# Shaping a nanobody against a carboxypeptidase regulatory-like domain

The nanobody covers a mixed surface: a loop bearing acidic and hydrophobic side chains, a short polar helix, and neighbouring strands and turns where basic residues border small nonpolar ones. The target is a carboxypeptidase regulatory-like domain-containing protein from unclassified Acidobacteriota.

Target sequence: MGISRRKHVVVCVLCAFCGYSLLAQTNYSLIKGTVFTAEGQSFQGAKVTVIRMDIDAKQQKKTRREAVSDRLGEFAFRLAVGPAKFHLTVEAAGFPKQEKDVEILGDERADVSIVLKK

Starting nanobody: EVQLLESGGGEVQPGGSLRLSCAASGFTFSDSAISWYRQAPGKQREWVSTISDGGKPYYAESVKGRFTISRDNAKNTLYLQMSSLRAEDTAVYYCAKFYLDDDDDDEENLKAYWGQGTLVTVKP

Predicted complex (target, then binder):
């Protein structure tokens, strides 16, 4: 089979077949993360804050989003496609604040693991 | 009206250097973060580098140590000094300014101005 103008029909079938969804590919960057203790246990209740770093400094606060890790230690952010640089701050009771930079190129997914340090 | 105009592209041998420029107008350049992006044929546009309004640089991992972003606020000009160029650096390079409208606190409504681009070709 040729790949030229026929590709959108084949790609649409392959996208559905491969579990590729239009929602997963539509116009956002995804950060998905898990918070763990040093002992390897998932940590519920960590407050995770994200800001977009590669925008005017006076506008960075407006980009601030928050999430709280769930009982599996998981959190997620859906962010506009644009500048690729994000800064995460993790605050958890009994632990020092931790920070992590995340790079996302376009409408891709970044998986992040946070290990809380004492 | 915001305008961004790239220049300085051209052909170069592997290992070579080029300096790109982006002339900016229509906004307060010294208060703005400005970015470089690139797009190779058949690929999605990808982030290369950003410089903050305070001059702090950020780089994609693929270009760290080889590219240097800088700004000249007196000339309203953004620069990208590229060195140790490789075939995978071949692309159209764009400067971009991302922003939220004054009354918009929703990050999902991020907007951008783009330049027209300048072509960099690194011979195989």
């Amino acid at each position: 089979m040729g790949i030229s103008r026929r590709k959108h029909v084949v790609v649409c079938v392959l996208c559905a077949f491969c579990g590729y969804s239009l929602l997963a590919q539509t116009n956002y960057s995804l950060i998905k993360g898990t918070v763990f203790t040093a002992e390897g246990q998932s940590f519920q209740g960590a407050k995770v804050t994200v800001i977009r770093m590669d925008i005017d400094a006076k506008q960075q606060k407006k980009t601030r989003r928050e999430a709280v890790s769930d009982r599996l230690g998981e959190f997620a952010f859906r962010l506009a496609v644009g500048p690729a640089k994000f800064h995460l701050t993790v605050e958890a009771a009994g632990f020092p604040k931790q920070e992590k930079d995340v790079e996302i190129l376009g409408d891709e997914r970044a998986d992040v693991s946070i290990v809380l340090k004492k | 009206e915001v305008q961004l105009l790239e220049s300085g592209g051209g052909e170069v041998q592997p290992g070579g250097s080029l300096r790109l420029s982006c002339a900016a107008s229509g906004f307060t350049f010294s208060d703005s973060a400005i970015s470089w992006y690139r797009q190779a044929p058949g690929k999605q546009r990808e982030w290369v580098s950003t410089i903050s309004d305070g001059g702090k640089p950020y780089y994609a991992e693929s270009v760290k140590g080889r590219f240097t972003i800088s700004r000249d606020n007196a000339k309203n000009t953004l620069y990208l000094q590229m060195s140790s160029l490789r075939a995978e650096d071949t692309a159209v390079y764009y400067c971009a300014k991302f922003y939220l409208d004054d009354d918009d606190d929703d990050e999902e409504n991020l907007k951008a101005y783009w330049g027209q681009g300048t072509l960099v070709t690194v011979k195989p």

All structures and outcomes here are computed, and none has been confirmed by experiment. Numbering runs sequentially along each chain and follows no antibody scheme. Each trial mutates the incumbent, the best nanobody so far, so mutated residues always belong to the binder.

## Along the target's charged loop and helix

Problem 1. The mutations are aspartate 31 to glutamate, tyrosine 99 to glutamine and alanine 112 to glycine. Asp31 grazes target Asp56 and Lys58, Tyr99 grazes Ile55 and Gln59, and Ala112 has no lasting contact. What happens?

Solution. The variant is a poorer predicted binder. Glu31 gains a salt bridge to target Lys58, but binder Asp104 loses its backbone hydrogen bond to Lys62. The new ion pair may not repay a disturbance of CDR3.

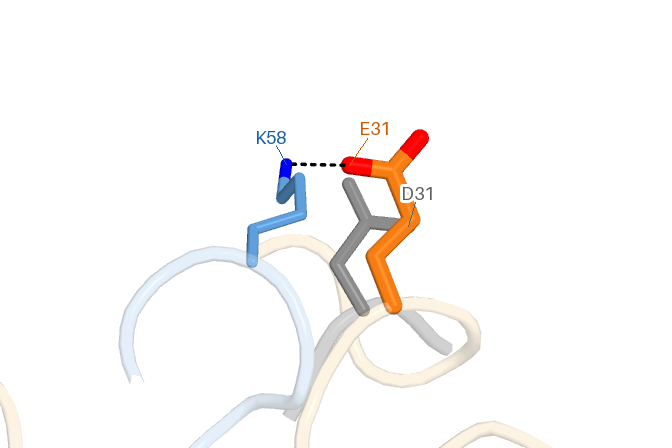
Aspartate 31 to glutamate beside target Lys58, with the old side chain gray, the new one orange and target residues blue. Throughout, dashed lines are the polar contacts of just the one model drawn; the description keeps to bonds found in a majority of the models.

Problem 2. Binder Lys97 forms a salt bridge with target Asp56, while Asp31 and Tyr99 make only glancing contacts. How do aspartate 31 to proline, lysine 97 to alanine and tyrosine 99 to arginine fare?

Solution. They give a far poorer predicted binder that cannot be placed reliably. Losing the salt bridge is a plausible cause, though not an isolated one.

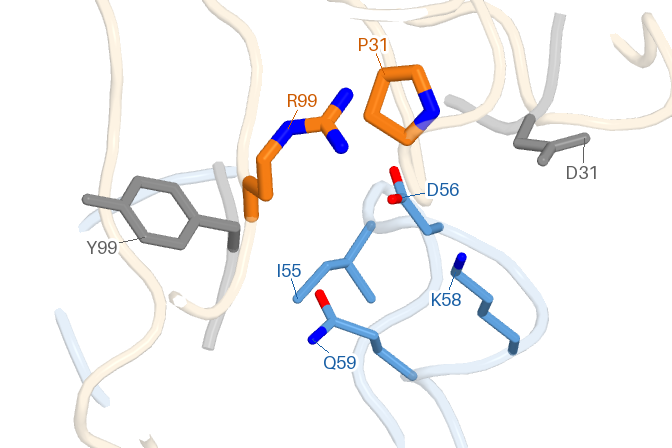
Tyrosine 99 to arginine and aspartate 31 to proline, overlaid on the incumbent's pose near target Ile55, Asp56, Lys58 and Gln59.

Problem 3. What follows from aspartate 53 to serine, leucine 100 to phenylalanine and glutamate 107 to aspartate? Asp53 skims target Ala57. Leu100 rests against target Lys62, its backbone bonded to Gln59. Glu107 pairs with target Arg52, lies against Thr63, Leu79 and Ala80, and hydrogen-bonds to the Ala80 backbone.

Solution. This is a much poorer predicted binder, with no dependable pose. The shorter aspartate might miss Glu107's partners, but blame cannot be apportioned.

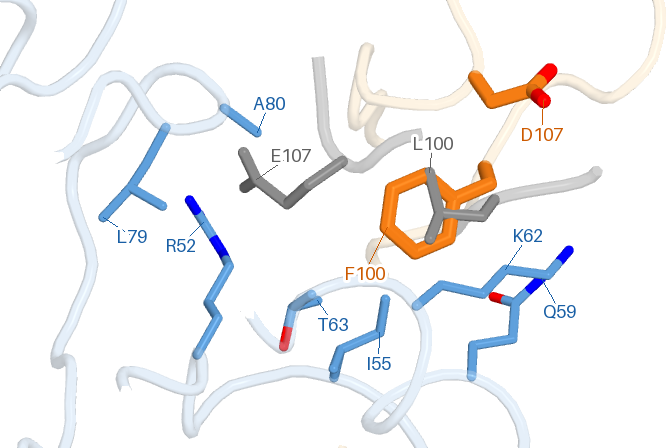
Leucine 100 to phenylalanine and glutamate 107 to aspartate, with target Arg52, Gln59, Lys62 and Ala80.

Problem 4. Binder Asp101 makes a backbone hydrogen bond to target Lys62, and Tyr99 brushes Ile55 and Gln59. What of tyrosine 99 to threonine with aspartate 101 to arginine?

Solution. A far poorer predicted binder results, its position uncertain. Reversing a charge near target Lys62 could introduce repulsion.

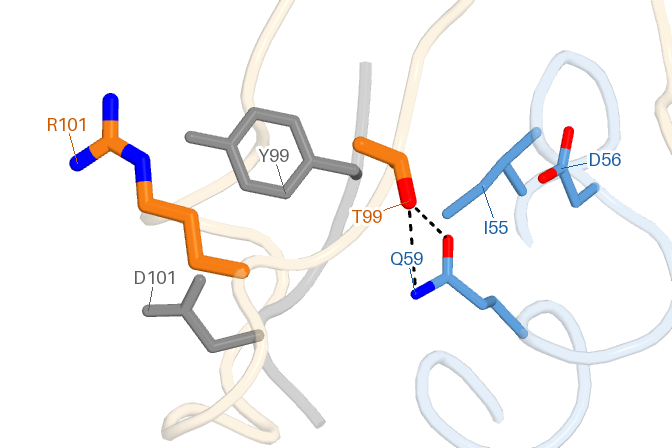
Tyrosine 99 to threonine and aspartate 101 to arginine, with target Ile55, Asp56 and Gln59.

## Where CDR1 and CDR2 meet the target

Problem 5. Binder Ala33 nestles against target Ile55 and bonds through its backbone to Asp56. How does alanine 33 to asparagine do alongside tyrosine 99 to isoleucine, at that lightly engaged position?

Solution. The pair yields a much poorer predicted binder with no trustworthy contacts. There may be little room for asparagine beside the target loop.

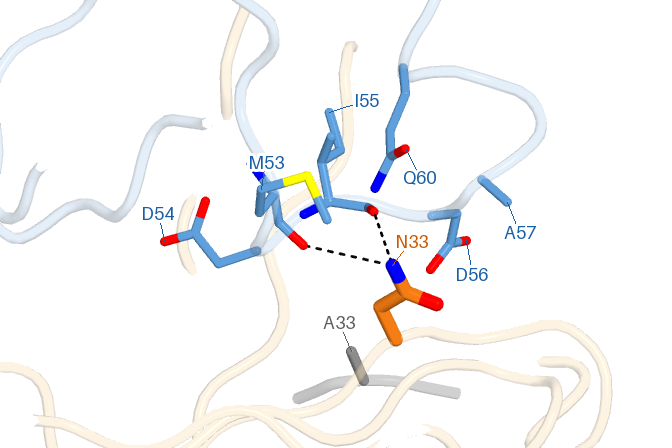
Alanine 33 to asparagine, with target Asp54, Ile55 and Asp56.

Problem 6. This trial combines alanine 33 to histidine, against target Ile55, with aspartate 53 to tryptophan, at the edge of target Ala57. What is the effect?

Solution. It is a far poorer predicted binder and finds no convincing placement. Either ring could crowd the target.

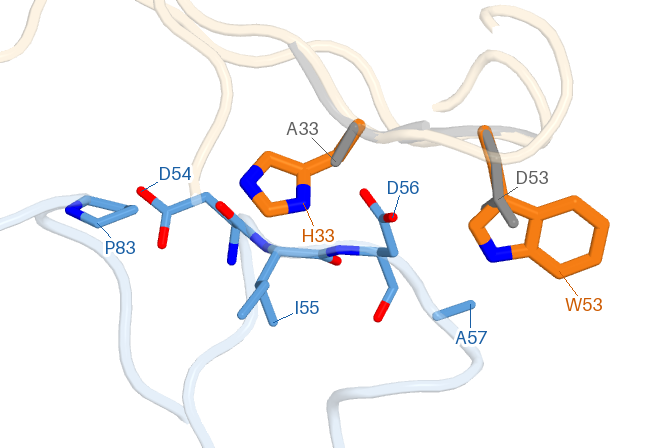
Alanine 33 to histidine and aspartate 53 to tryptophan, overlaid on the incumbent's pose near target Asp54, Ile55, Asp56 and Ala57.

Problem 7. Binder Tyr58 lies against target Met53 and Lys85, while Leu100 engages Gln59 and Lys62. What comes of tyrosine 58 to valine and leucine 100 to aspartate?

Solution. The design is a much poorer predicted binder, without a clear pose. Both mutations remove nonpolar surface, which probably matters even beside lysines, whose long hydrocarbon stems offer packing.

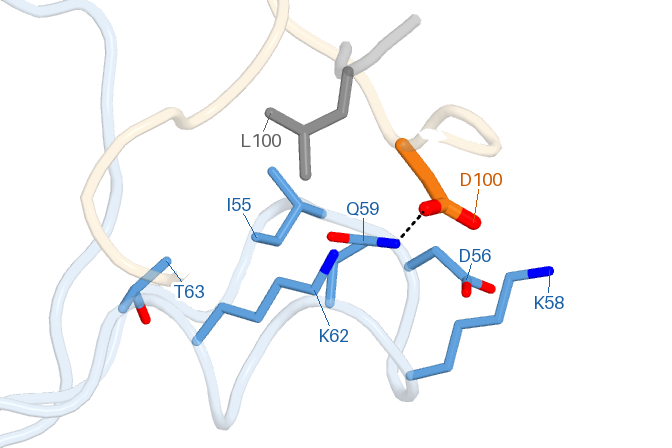
Leucine 100 to aspartate, with target Ile55, Gln59, Lys62 and Thr63.

Problem 8. Binder Phe98 covers target Gly82 and Pro83, and Ala33 adjoins Ile55. How do alanine 33 to leucine and phenylalanine 98 to tyrosine compare with the incumbent?

Solution. They make a poorer predicted binder whose contacts are unresolved. Each larger residue at 33 has accompanied a loss, suggesting a tight space, although none is tested alone.

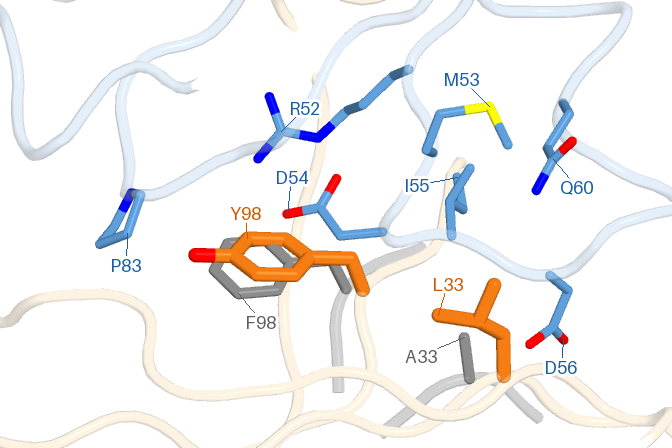
Alanine 33 to leucine and phenylalanine 98 to tyrosine, with target Asp54, Ile55, Asp56 and Pro83.

## The CDR3 face and its CDR2 neighbours

Problem 9. Binder Leu110 leans on target Arg52 and Ala80, and the Asp101 backbone bonds to Lys62. What do aspartate 101 to glutamine and leucine 110 to proline do?

Solution. The result is a poorer predicted binder, so the starting design remains the incumbent. No reliable pose shows why, but proline may distort CDR3.

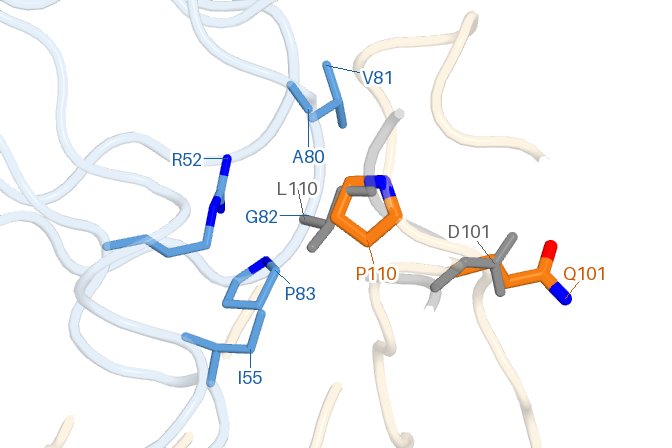
Leucine 110 to proline and aspartate 101 to glutamine, overlaid on the incumbent's pose near target Arg52, Ala80 and Val81.

Problem 10. What if phenylalanine 98 to tyrosine, over target Gly82 and Pro83, joins leucine 100 to phenylalanine, beside target Gln59 and Lys62?

Solution. This is a better predicted binder and becomes the incumbent. Phe100 keeps the backbone bond and spreads across target Gln59, Lys62 and Thr63, while Tyr98 makes only light contacts. Binder Tyr37 gains a hydrogen bond to target Asp54, and both it and binder Trp47 settle against Pro83. Binder Asp101 loses its bond to Lys62, and Glu107 lets go of target Arg52 and Thr63.

Broader packing seems to outweigh those losses. Both mutations appear in earlier losing trials, which points suspicion at their companions there.

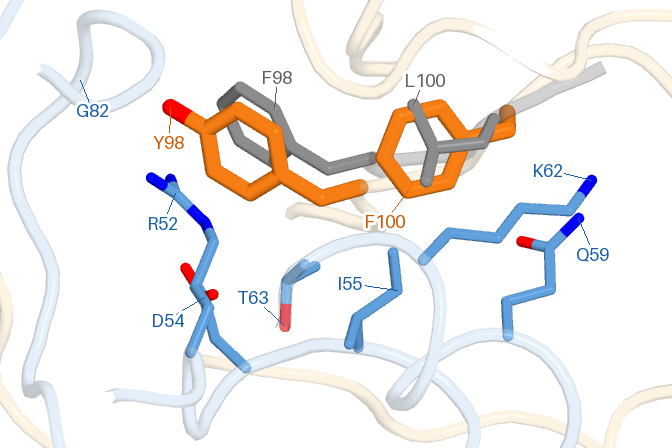
Leucine 100 to phenylalanine and phenylalanine 98 to tyrosine, with target Asp54, Gln59, Lys62, Thr63 and Gly82.

Problem 11. Binder Tyr59 just reaches target Lys85 and Glu103, and Phe100 lies along the helix. How do tyrosine 59 to tryptophan and phenylalanine 100 to tryptophan perform?

Solution. A poorer predicted binder emerges. Trp100 retains target Gln59 and Lys62 but loses Thr63, while binder Asp105 gains contact with Lys62. The larger ring may fit the helix less well.

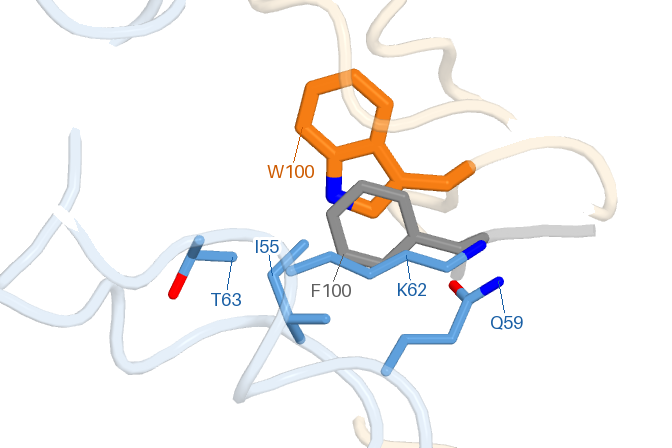
Phenylalanine 100 to tryptophan, with target Ile55, Gln59, Lys62 and Thr63.

Problem 12. Consider threonine 50 to asparagine, tyrosine 59 to glutamate and tyrosine 98 to tryptophan. Thr50 abuts target Asp54, Tyr59 grazes Lys85 and Glu103, and Tyr98 skims Arg52, Asp54, Ile55, Gly82 and Pro83. Which way does the prediction move?

Solution. The variant is a better predicted binder, and all three mutations carry forward. Trp98 hydrogen-bonds to target Asp54 and presses against it and Val81. Asn50 keeps the Asp54 contact and adds a hydrogen bond to the target's Met53 backbone, while Glu59 stays peripheral. Binder Trp47 also gains packing with target Leu105, as does binder Asp105 with Lys62.

Indole offers both a broad face and a hydrogen-bond donor, which plausibly suits this mixed patch, but no single mutation can take the credit.

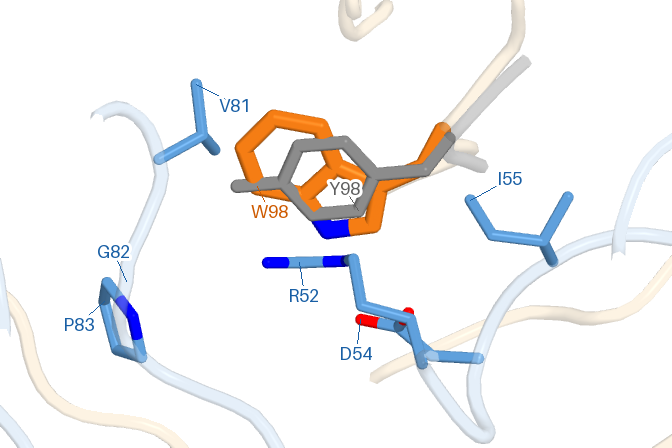
Tyrosine 98 to tryptophan, with target Arg52, Asp54, Val81 and Pro83.

## The acidic stretch of CDR3 and its flanks

Problem 13. Binder Phe100 covers target Gln59, Lys62 and Thr63, Asp106 brushes Arg65, and Leu110 now rests on Arg52 and Val81. What follows from phenylalanine 100 to threonine, aspartate 106 to serine and leucine 110 to tyrosine?

Solution. Together they give a far poorer predicted binder with no settled placement. Threonine probably sacrifices helix packing, and tyrosine may fit badly at 110.

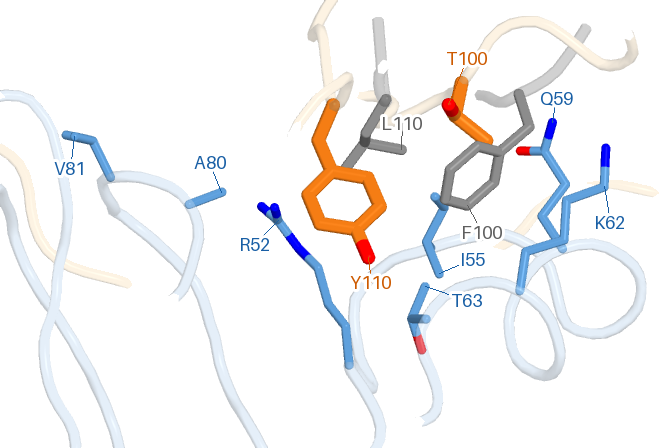
Leucine 110 to tyrosine and phenylalanine 100 to threonine, with target Arg52, Gln59, Lys62 and Val81.

Problem 14. Binder Asp53 and Asp104 lightly touch target Ala57 and Lys62, respectively. What about aspartate 53 to leucine with aspartate 104 to tryptophan?

Solution. This is a much poorer predicted binder, and its pose is doubtful. Such faint contacts do not explain the drop, though lost negative charge near a basic surface might.

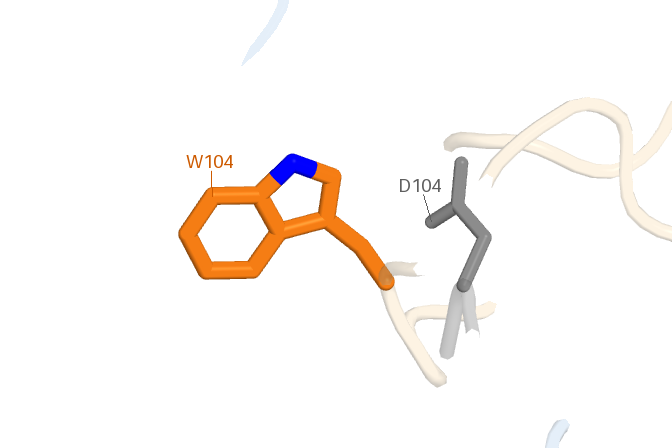
Aspartate 104 to tryptophan, overlaid on the incumbent's pose, with no target residue close enough to draw.

Problem 15. Binder Lys97 pairs with target Asp56, and Leu110 sits against Arg52 and Val81. How do lysine 97 to arginine and leucine 110 to phenylalanine fare?

Solution. They produce a far poorer predicted binder. Arg97 keeps the salt bridge, and Phe110 meets target Arg52, Ile55 and Ala80. Binder Trp98 gains contact with target Gly82 but loses its hydrogen bond to Asp54, so the bulkier residues may displace it.

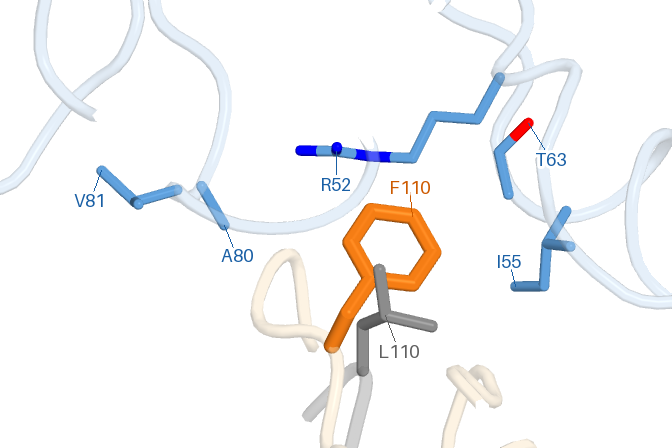
Leucine 110 to phenylalanine, with target Arg52, Ile55, Ala80 and Val81.

## The whole interface

The best design comes from trial 12. Relative to the start, it carries threonine 50 to asparagine, tyrosine 59 to glutamate, phenylalanine 98 to tryptophan and leucine 100 to phenylalanine. It is a far better predicted binder, with an interface modelled at moderate confidence.

Final nanobody: EVQLLESGGGEVQPGGSLRLSCAASGFTFSDSAISWYRQAPGKQREWVSNISDGGKPYEAESVKGRFTISRDNAKNTLYLQMSSLRAEDTAVYYCAKWYFDDDDDDEENLKAYWGQGTLVTVKP

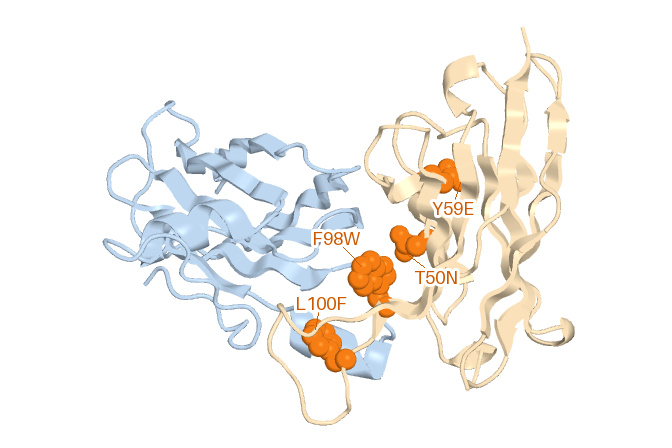
The final complex, with the target pale blue, the binder pale orange and side chains that differ from the start as orange spheres.

The predictions favor a binder that grips the target's Met53 to Asp56 loop with a small Ala33, hydrogen-bond donors at Asn50 and Trp98, and a positive Lys97. They favor phenylalanine at 100 along the helix and leucine at 110 against target Arg52 and Val81. The binder's aromatic Tyr37, Trp47 and Tyr58 cover the region around target Pro83 and Lys85, while its acidic CDR3 faces Lys62 and Arg65, the latter now paired with binder Glu107.

They disfavor enlarging binder position 33, shrinking 58, putting small polar residues at 100, replacing Lys97 or Leu110, and stripping negative charge from CDR3. Because every trial combines mutations, each of these preferences remains an inference.